# Side-chain changes in a minibinder against MTR2

A phenylalanine on a strand of MTR2, the mRNA transport regulator of Saccharomycetales yeasts, lay against the first helix of the starting minibinder. Around it, the site combined aromatic and aliphatic side chains with polar loops. All structures and effects described here were computed by structure prediction rather than measured.

Target sequence: MMGFQQQMNGNTMSNMSNMAQQQSDQDHTSRVEQFLSKLIESLDQQNPTPTSPPLPQLTQQPRIIINGTPFGSRDQFQQLWISLPASNHQITSLDVHFLPSGNTGLGQFIVLAHMKVRFDESGKNKLGETALFNNSTVSSTRVLWSHWFGVTLSCVIDSSMLNNPNSECISCWDYRFTENPTKSIFKVE

Starting binder sequence: SIDLEGFLTFIDEFGKRFPSKNIIEVFLQIAKDKFSDEEKKEVQKKLYEQSPDDYYKAAKEVYSN

Structure prediction before any mutation:
């Protein structure tokens, strides 16, 4: 009788680790989803005065990959992204894995997300600029959203995000356009 | 500055999915503003190869003034 209580009070490292990990994994998925939604807002923000870059949580020397090819620097990506048409992303699925760094509870989140995205076909960029009048009143016209198409995202997020989601914690950003839904289904195999 | 190879990647992906005169105008304007004459030629060539008719319409808007 007393032995069962002593075993429960002495909780083995493996038993506590398993229970804490299951609870932490559920909490981590919610926290990562909120963080990823914040990142998407920064990608989709129309910015007539460029005071905030897209993905401000990128580290200073991130590994940026677009369609499987290294892209370049953080600044080059951010400058290109604000010059593209307006975008609108939605997360359709999310898988989060925590990769521990030793025995400290610190580590990295490995995030795999499927998203859908559409872009503005009006001829304006995210700064509202067009070829016709260099920021003319054309910016007041309606957005002409494209059809939705797929994106897969893989990213690596330092666990410091849990304490400060504004920190520069994203070390890898791997963003891939998928084929249309019909072709993607045939390519998943 | 903007990385040319990364820019060409976006051109390819947009051209596959929703090619139009308007999208080509956006890319030509970026190239006009941000790239050297040699790099602009590479961008122009890639956009022309995607849709010659749309390219000519877009180039008219971007380069006419």

Each candidate carried one or more binder mutations and was compared with the working design, the best obtained up to that point.

## Helices 1 and 2 across the site

F10->D, in helix 1, was predicted to be very harmful. The phenylalanine had rested on target I66, L84 and F177, and without it the binder could not be placed with confidence. Aspartate is short and charged, so it probably left this hydrophobic patch uncovered while bringing a carboxylate into nonpolar surroundings.

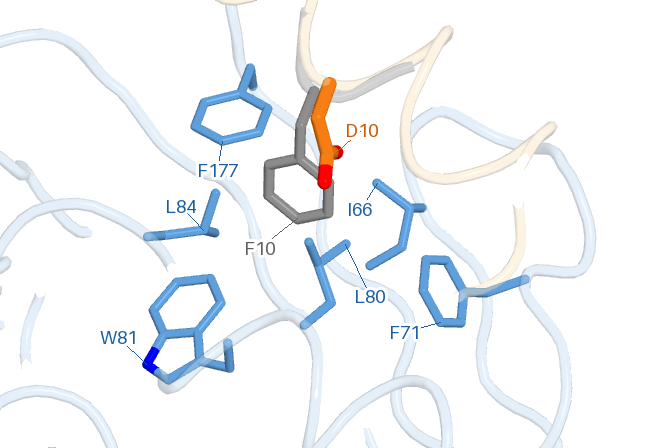
F10->D, overlaid on the earlier pose near target I66, L84 and F177, with the old side chain gray, the new one orange and target residues blue. The close-ups each come from a single predicted structure, whose polar contacts are dashed; the text counts only contacts that most of the models share.

With E13->Q, one helical turn further along, predicted affinity fell sharply. The glutamate had lain against target N67, whereas the variant had no reliable binding geometry. Glutamine is similar in size, which suggested that the charge, or the carboxylate's ability to accept hydrogen bonds, mattered here.

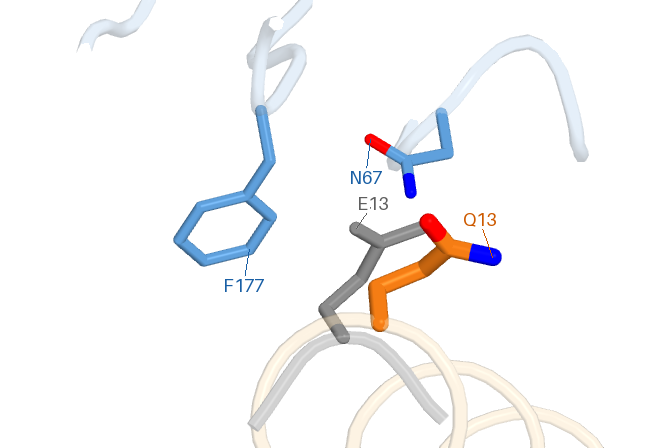
E13->Q, overlaid on the earlier pose near target N67 and F177.

Pairing E13->Q with E61->M in helix 4 also greatly reduced predicted binding. E61 had only grazed target L132. Methionine could in principle suit a leucine neighbor, but the complex remained uncertain. Because E13->Q alone had caused a large predicted loss, this showed only that the methionine did not rescue it.

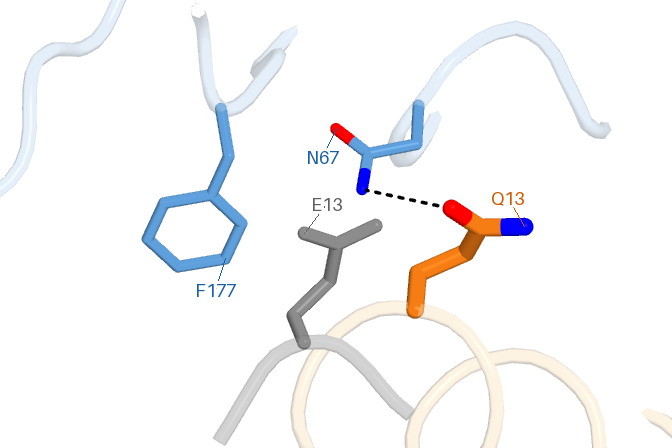
E13->Q beside target N67 and F177.

The predicted effect of N22->L, in helix 2, was strongly negative. The asparagine had hydrogen-bonded to the backbone of target E121 and nestled against S122 and G123. Leucine has comparable bulk but no polar group, and losing that bond may explain why no dependable pose emerged.

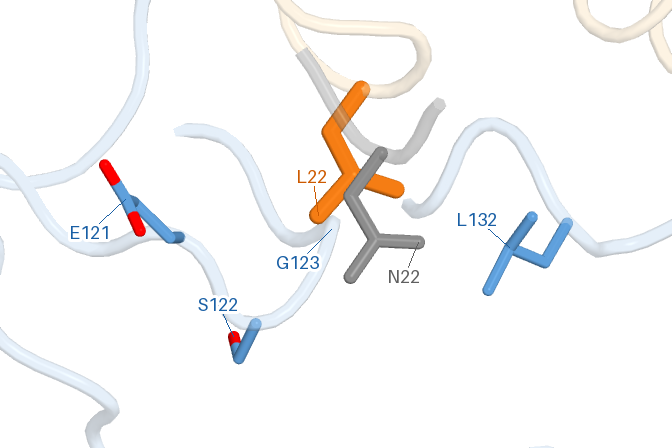
N22->L beside target E121, S122, G123 and L132.

F14->H, back in helix 1, lowered predicted affinity substantially. The original ring had met target F119 and F177, while the histidine variant lacked a well-defined placement. A smaller, more polar ring was presumably a poor partner for these phenylalanines.

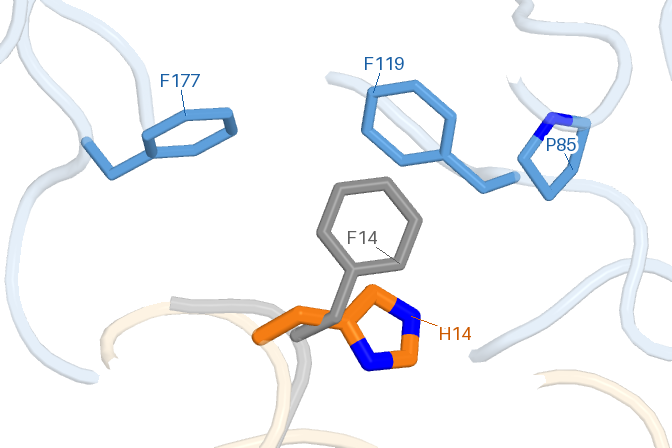
F14->H, overlaid on the earlier pose near target P85, F119 and F177.

Predicted binding was much reduced by R17->Q in the same helix. Arginine had both lain along target F149 and F177 and hydrogen-bonded to the backbone of T178. The model could not confidently dock the variant. Glutamine can donate hydrogen bonds, but probably lacked the reach and the flat, charged tip to fill both roles.

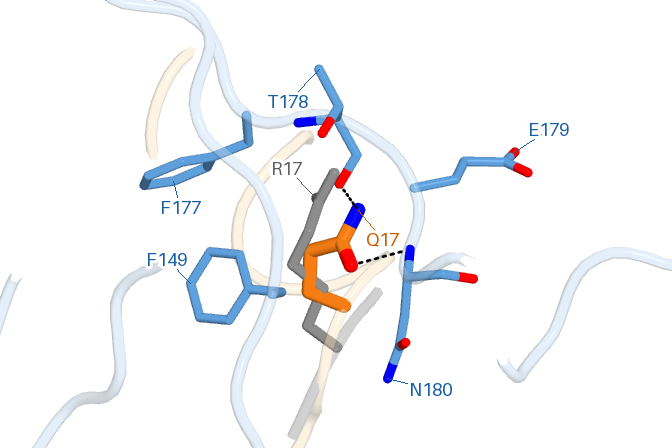
R17->Q beside target F149, F177, T178 and E179.

V26->Q, in helix 2, was predicted to be highly harmful. Valine had fitted against target P85 and G123, and the replacement left the binder's position unresolved. This spot, close to the target's backbone, seemed better suited to a compact nonpolar group than to a longer amide.

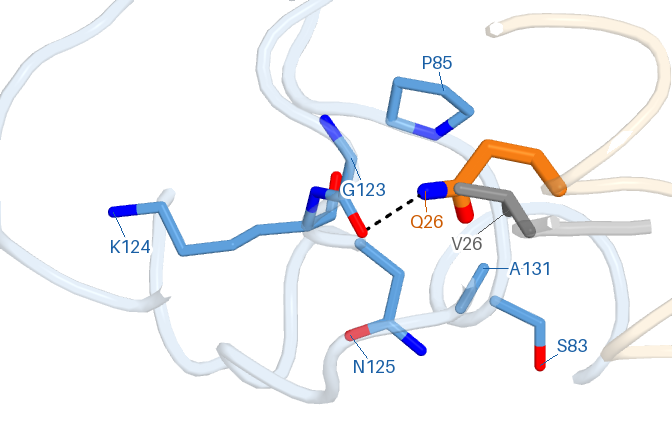
V26->Q beside target S83, P85, G123 and K124.

For F10->V, the predicted effect was strongly negative. The ring's packing on target I66, L84 and F177 gave way to an uncertain complex. Valine, unlike aspartate, is hydrophobic, so hydrophobicity alone appeared insufficient. The position probably needed the phenylalanine's size and shape too.

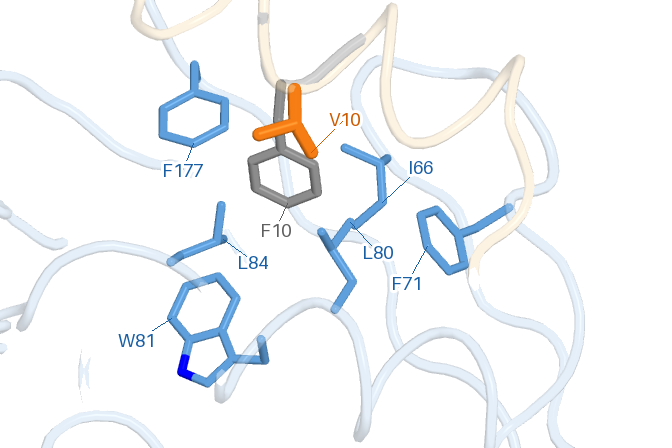
F10->V, overlaid on the earlier pose near target I66, L80, L84 and F177.

N22->R caused a steep fall in predicted affinity. Arginine can donate hydrogen bonds and might have complemented target E121, but no credible arrangement was found. Asparagine had bonded to that residue's backbone rather than its acidic side chain. Together with the leucine result, this pointed to a need for a short polar group. The starting sequence remained the working design.

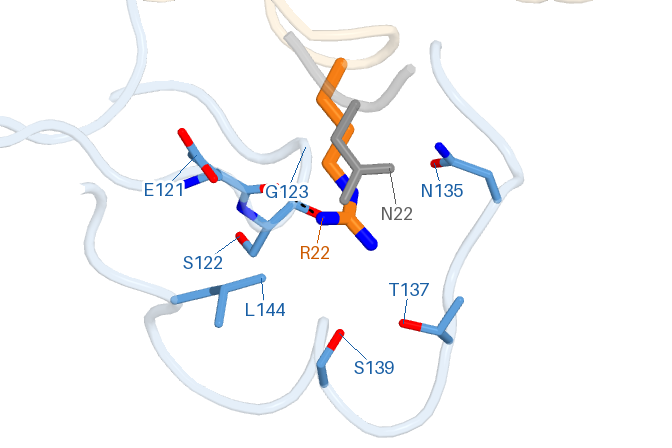
N22->R beside target E121, S122 and G123.

## The edge of helix 1 and the aromatic patch

E5->K, near the start of helix 1, greatly improved predicted binding. The glutamate had made no lasting contact with the target, whereas lysine lay against target T69. Its long aliphatic stem may have added packing at the rim, and the charge reversal may have suited an already acidic binder, although no salt bridge from K5 appeared. The mutation entered the working design.

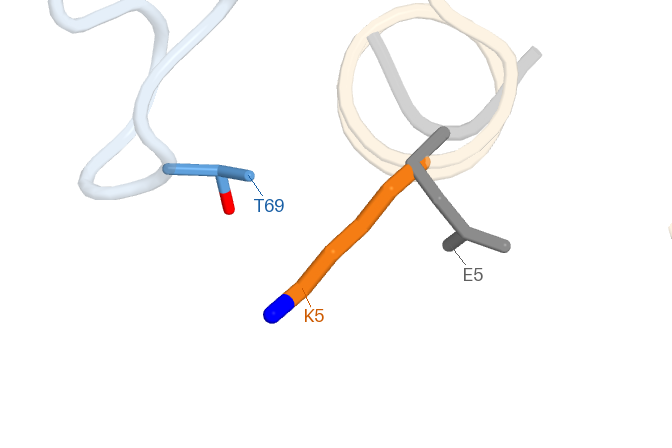
E5->K beside target T69.

R17->I and F27->L, in helices 1 and 2, were together predicted to be very harmful. R17 had engaged target F149, F177 and the T178 backbone, and F27 had covered target L84. The double mutant could not be positioned reliably. Isoleucine cannot form the arginine's hydrogen bond and leucine offers less surface than phenylalanine, so either could have contributed.

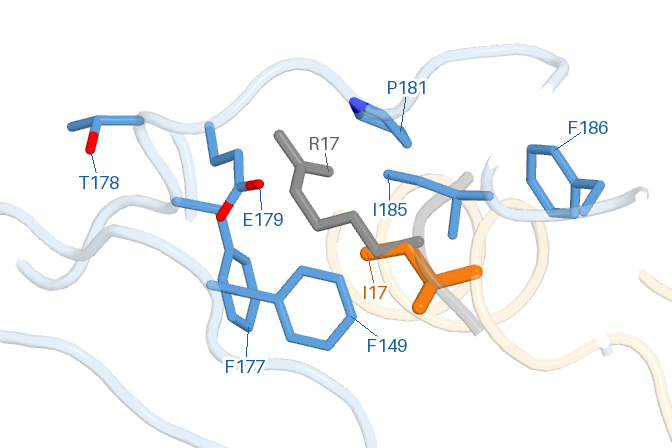
R17->I beside target F149, F177 and T178.

Predicted affinity dropped markedly with F10->Y and E61->D, and the pose became doubtful. Tyrosine preserved the ring but added a hydroxyl near target I66, L84 and F177, where it may have been crowded or short of a partner. Aspartate shortened a side chain that had only brushed target A131. A strict preference for phenylalanine would fit all the position 10 variants, but the two mutations were not separated.

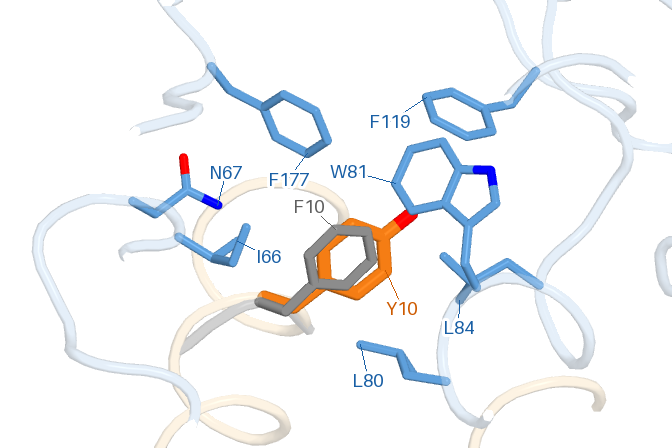
F10->Y, overlaid on the earlier pose near target I66, W81, L84 and F177.

Combining R17->F with F18->I, in the loop after helix 1, had a large negative predicted effect. F18 had contacted target F119, S146 and F149, next to the R17 site, and no convincing complex formed after the exchange. A ring at position 17 might stack on target F149 or F177 but could not bond to the T178 backbone. This candidate alone could not apportion the loss.

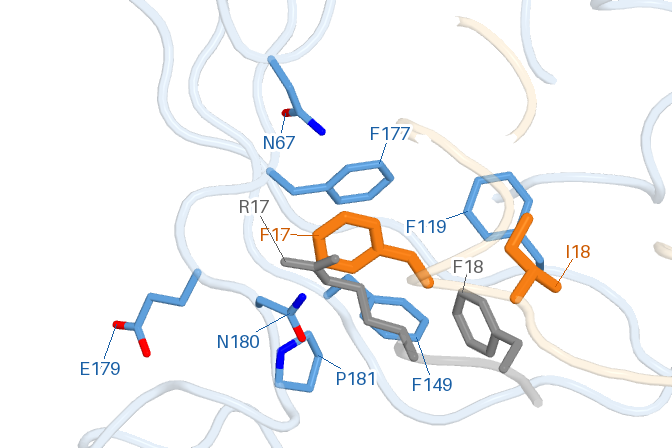
R17->F and F18->I beside target F119, F149 and F177.

## The ends of the binder

D3->S, in the N-terminal loop, together with E61->Y severely reduced predicted binding. D3 had leaned on target F71, and E61 had made glancing contact with target A131. The variant's placement was uncertain. Serine removed a charge and tyrosine added bulk, but such modest original contacts did not explain so large a loss.

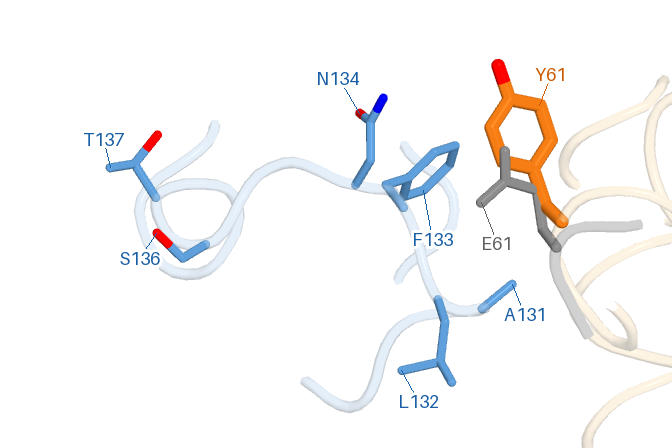
E61->Y beside target A131, L132 and F133.

Y63->W, in helix 4, was predicted to be strongly harmful. Neither ring made persistent contact with the target, and binder I23 even gained a contact with target E121. The contacts therefore did not account for the result, although the larger ring might have disturbed the binder's own packing.

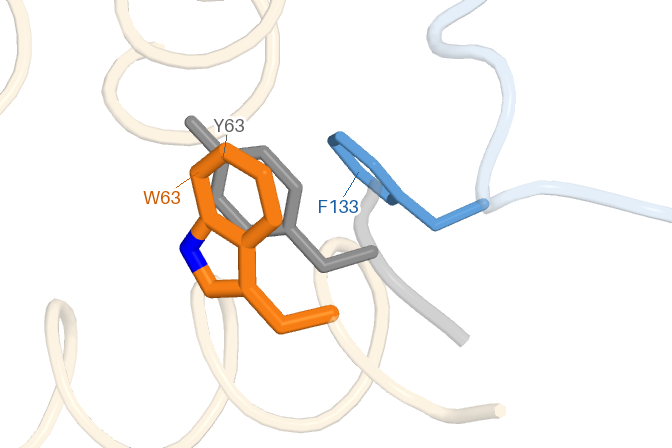
Y63->W near target F133.

## Helix 1, the following loop and helix 2

With G6->W and F14->I, both in helix 1, predicted affinity fell steeply. Glycine had sat just within reach of target T69, P70 and F71, while F14 had packed against target F119 and F177. No trustworthy pose remained. Tryptophan may have crowded the target loop, and isoleucine, like histidine earlier, may have been an inadequate substitute for the phenyl ring. Their separate effects were unknown.

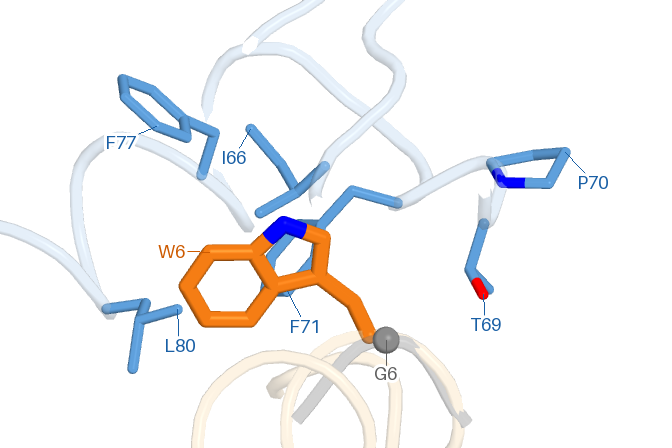
G6->W, overlaid on the earlier pose near target T69, P70 and F71.

F18->I, combined with Q50->L in helix 3, improved predicted binding. Isoleucine kept the contacts with target S146 and F149 and traded F119 for E121, so a branched aliphatic group could evidently be accommodated at this edge of the aromatic patch. Position 50 stayed clear of the target, and any effect of leucine there was presumably indirect. Neither mutation could be credited alone, and both were carried forward. The result also made R17->F the likelier cause of the earlier loss involving F18->I.

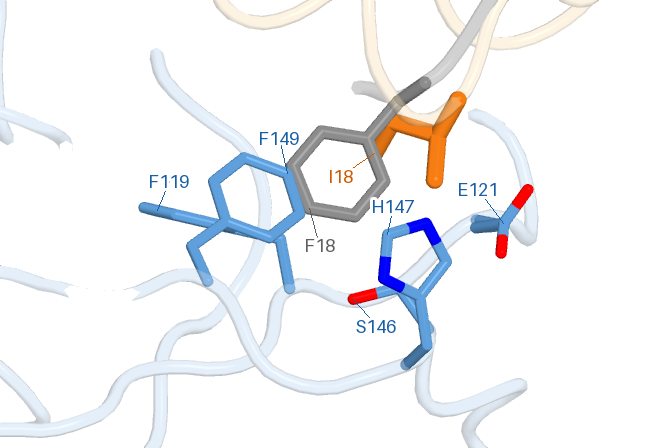
F18->I beside target F119, E121, S146 and F149.

E25->A, in helix 2, was predicted to be helpful. Glutamate had rested on target A131. Alanine instead met target L132, and binder V62 gained a contact with A131. Replacing a long, charged side chain with a small, helix-favoring one may have let this nonpolar stretch of target loop settle against helices 2 and 4. The mutation was retained.

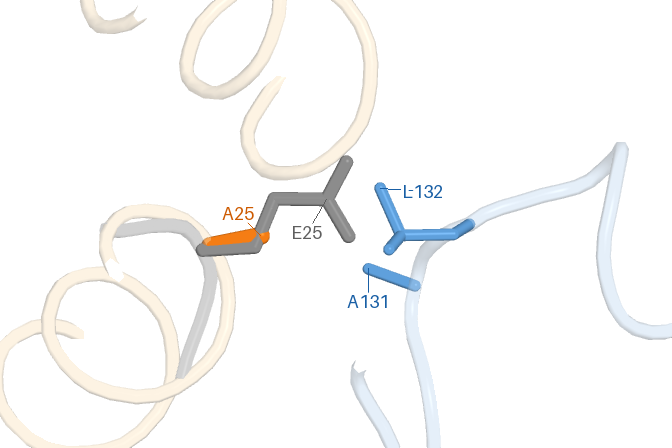
E25->A beside target A131 and L132.

## The complete interface

The best design overall carried E5->K, F18->I, E25->A and Q50->L. Its predicted binding was greatly improved over the start, and its interface was modelled with confidence.

Final binder sequence: SIDLKGFLTFIDEFGKRIPSKNIIAVFLQIAKDKFSDEEKKEVQKKLYELSPDDYYKAAKEVYSN

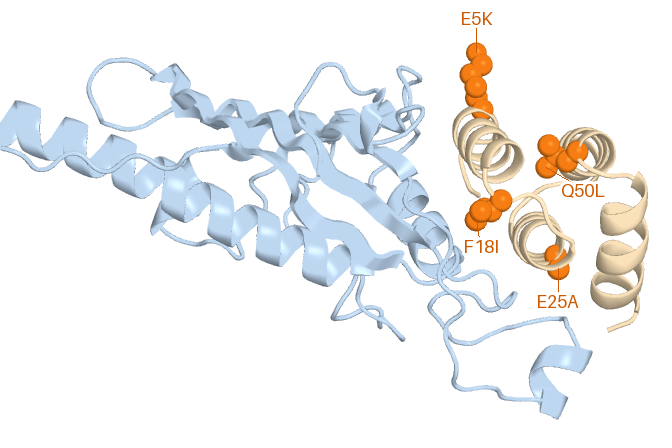
The final complex, with the target pale blue, the binder pale orange and side chains that differ from the start shown as orange spheres.

The predictions favored a hydrophobic center built on binder F10 and F14. In the final model, F10 covered target I66, L80, W81, L84 and F177, and F14 met target P85 and F119. A compact V26 fitted against target P85 and G123. Binder I2, F7, F27 and I30 extended the nonpolar surface over the target helix bearing L80 and S83 and the adjacent L84, though none was tested alone.

Around this center, the predictions favored specific polar side chains: glutamate at 13, hydrogen-bonded to target N67; arginine at 17, lying on target F149 and bonded to the T178 backbone; and asparagine at 22, bonded to the backbone of target E121 and S122. Binder K16 also formed a salt bridge with target E179, and E61 bonded to the backbone of target F133, but the value of these contacts was not isolated.

Predicted gains came at the margins, with lysine at 5 beside target T69, alanine at 25 beside target L132, and isoleucine at 18 together with leucine at 50. The predictions argued against shrinking the central phenylalanines or making them polar, placing a longer polar group at 26, replacing the polar residues at 13, 17 and 22 even with similar ones, and enlarging Y63 to tryptophan.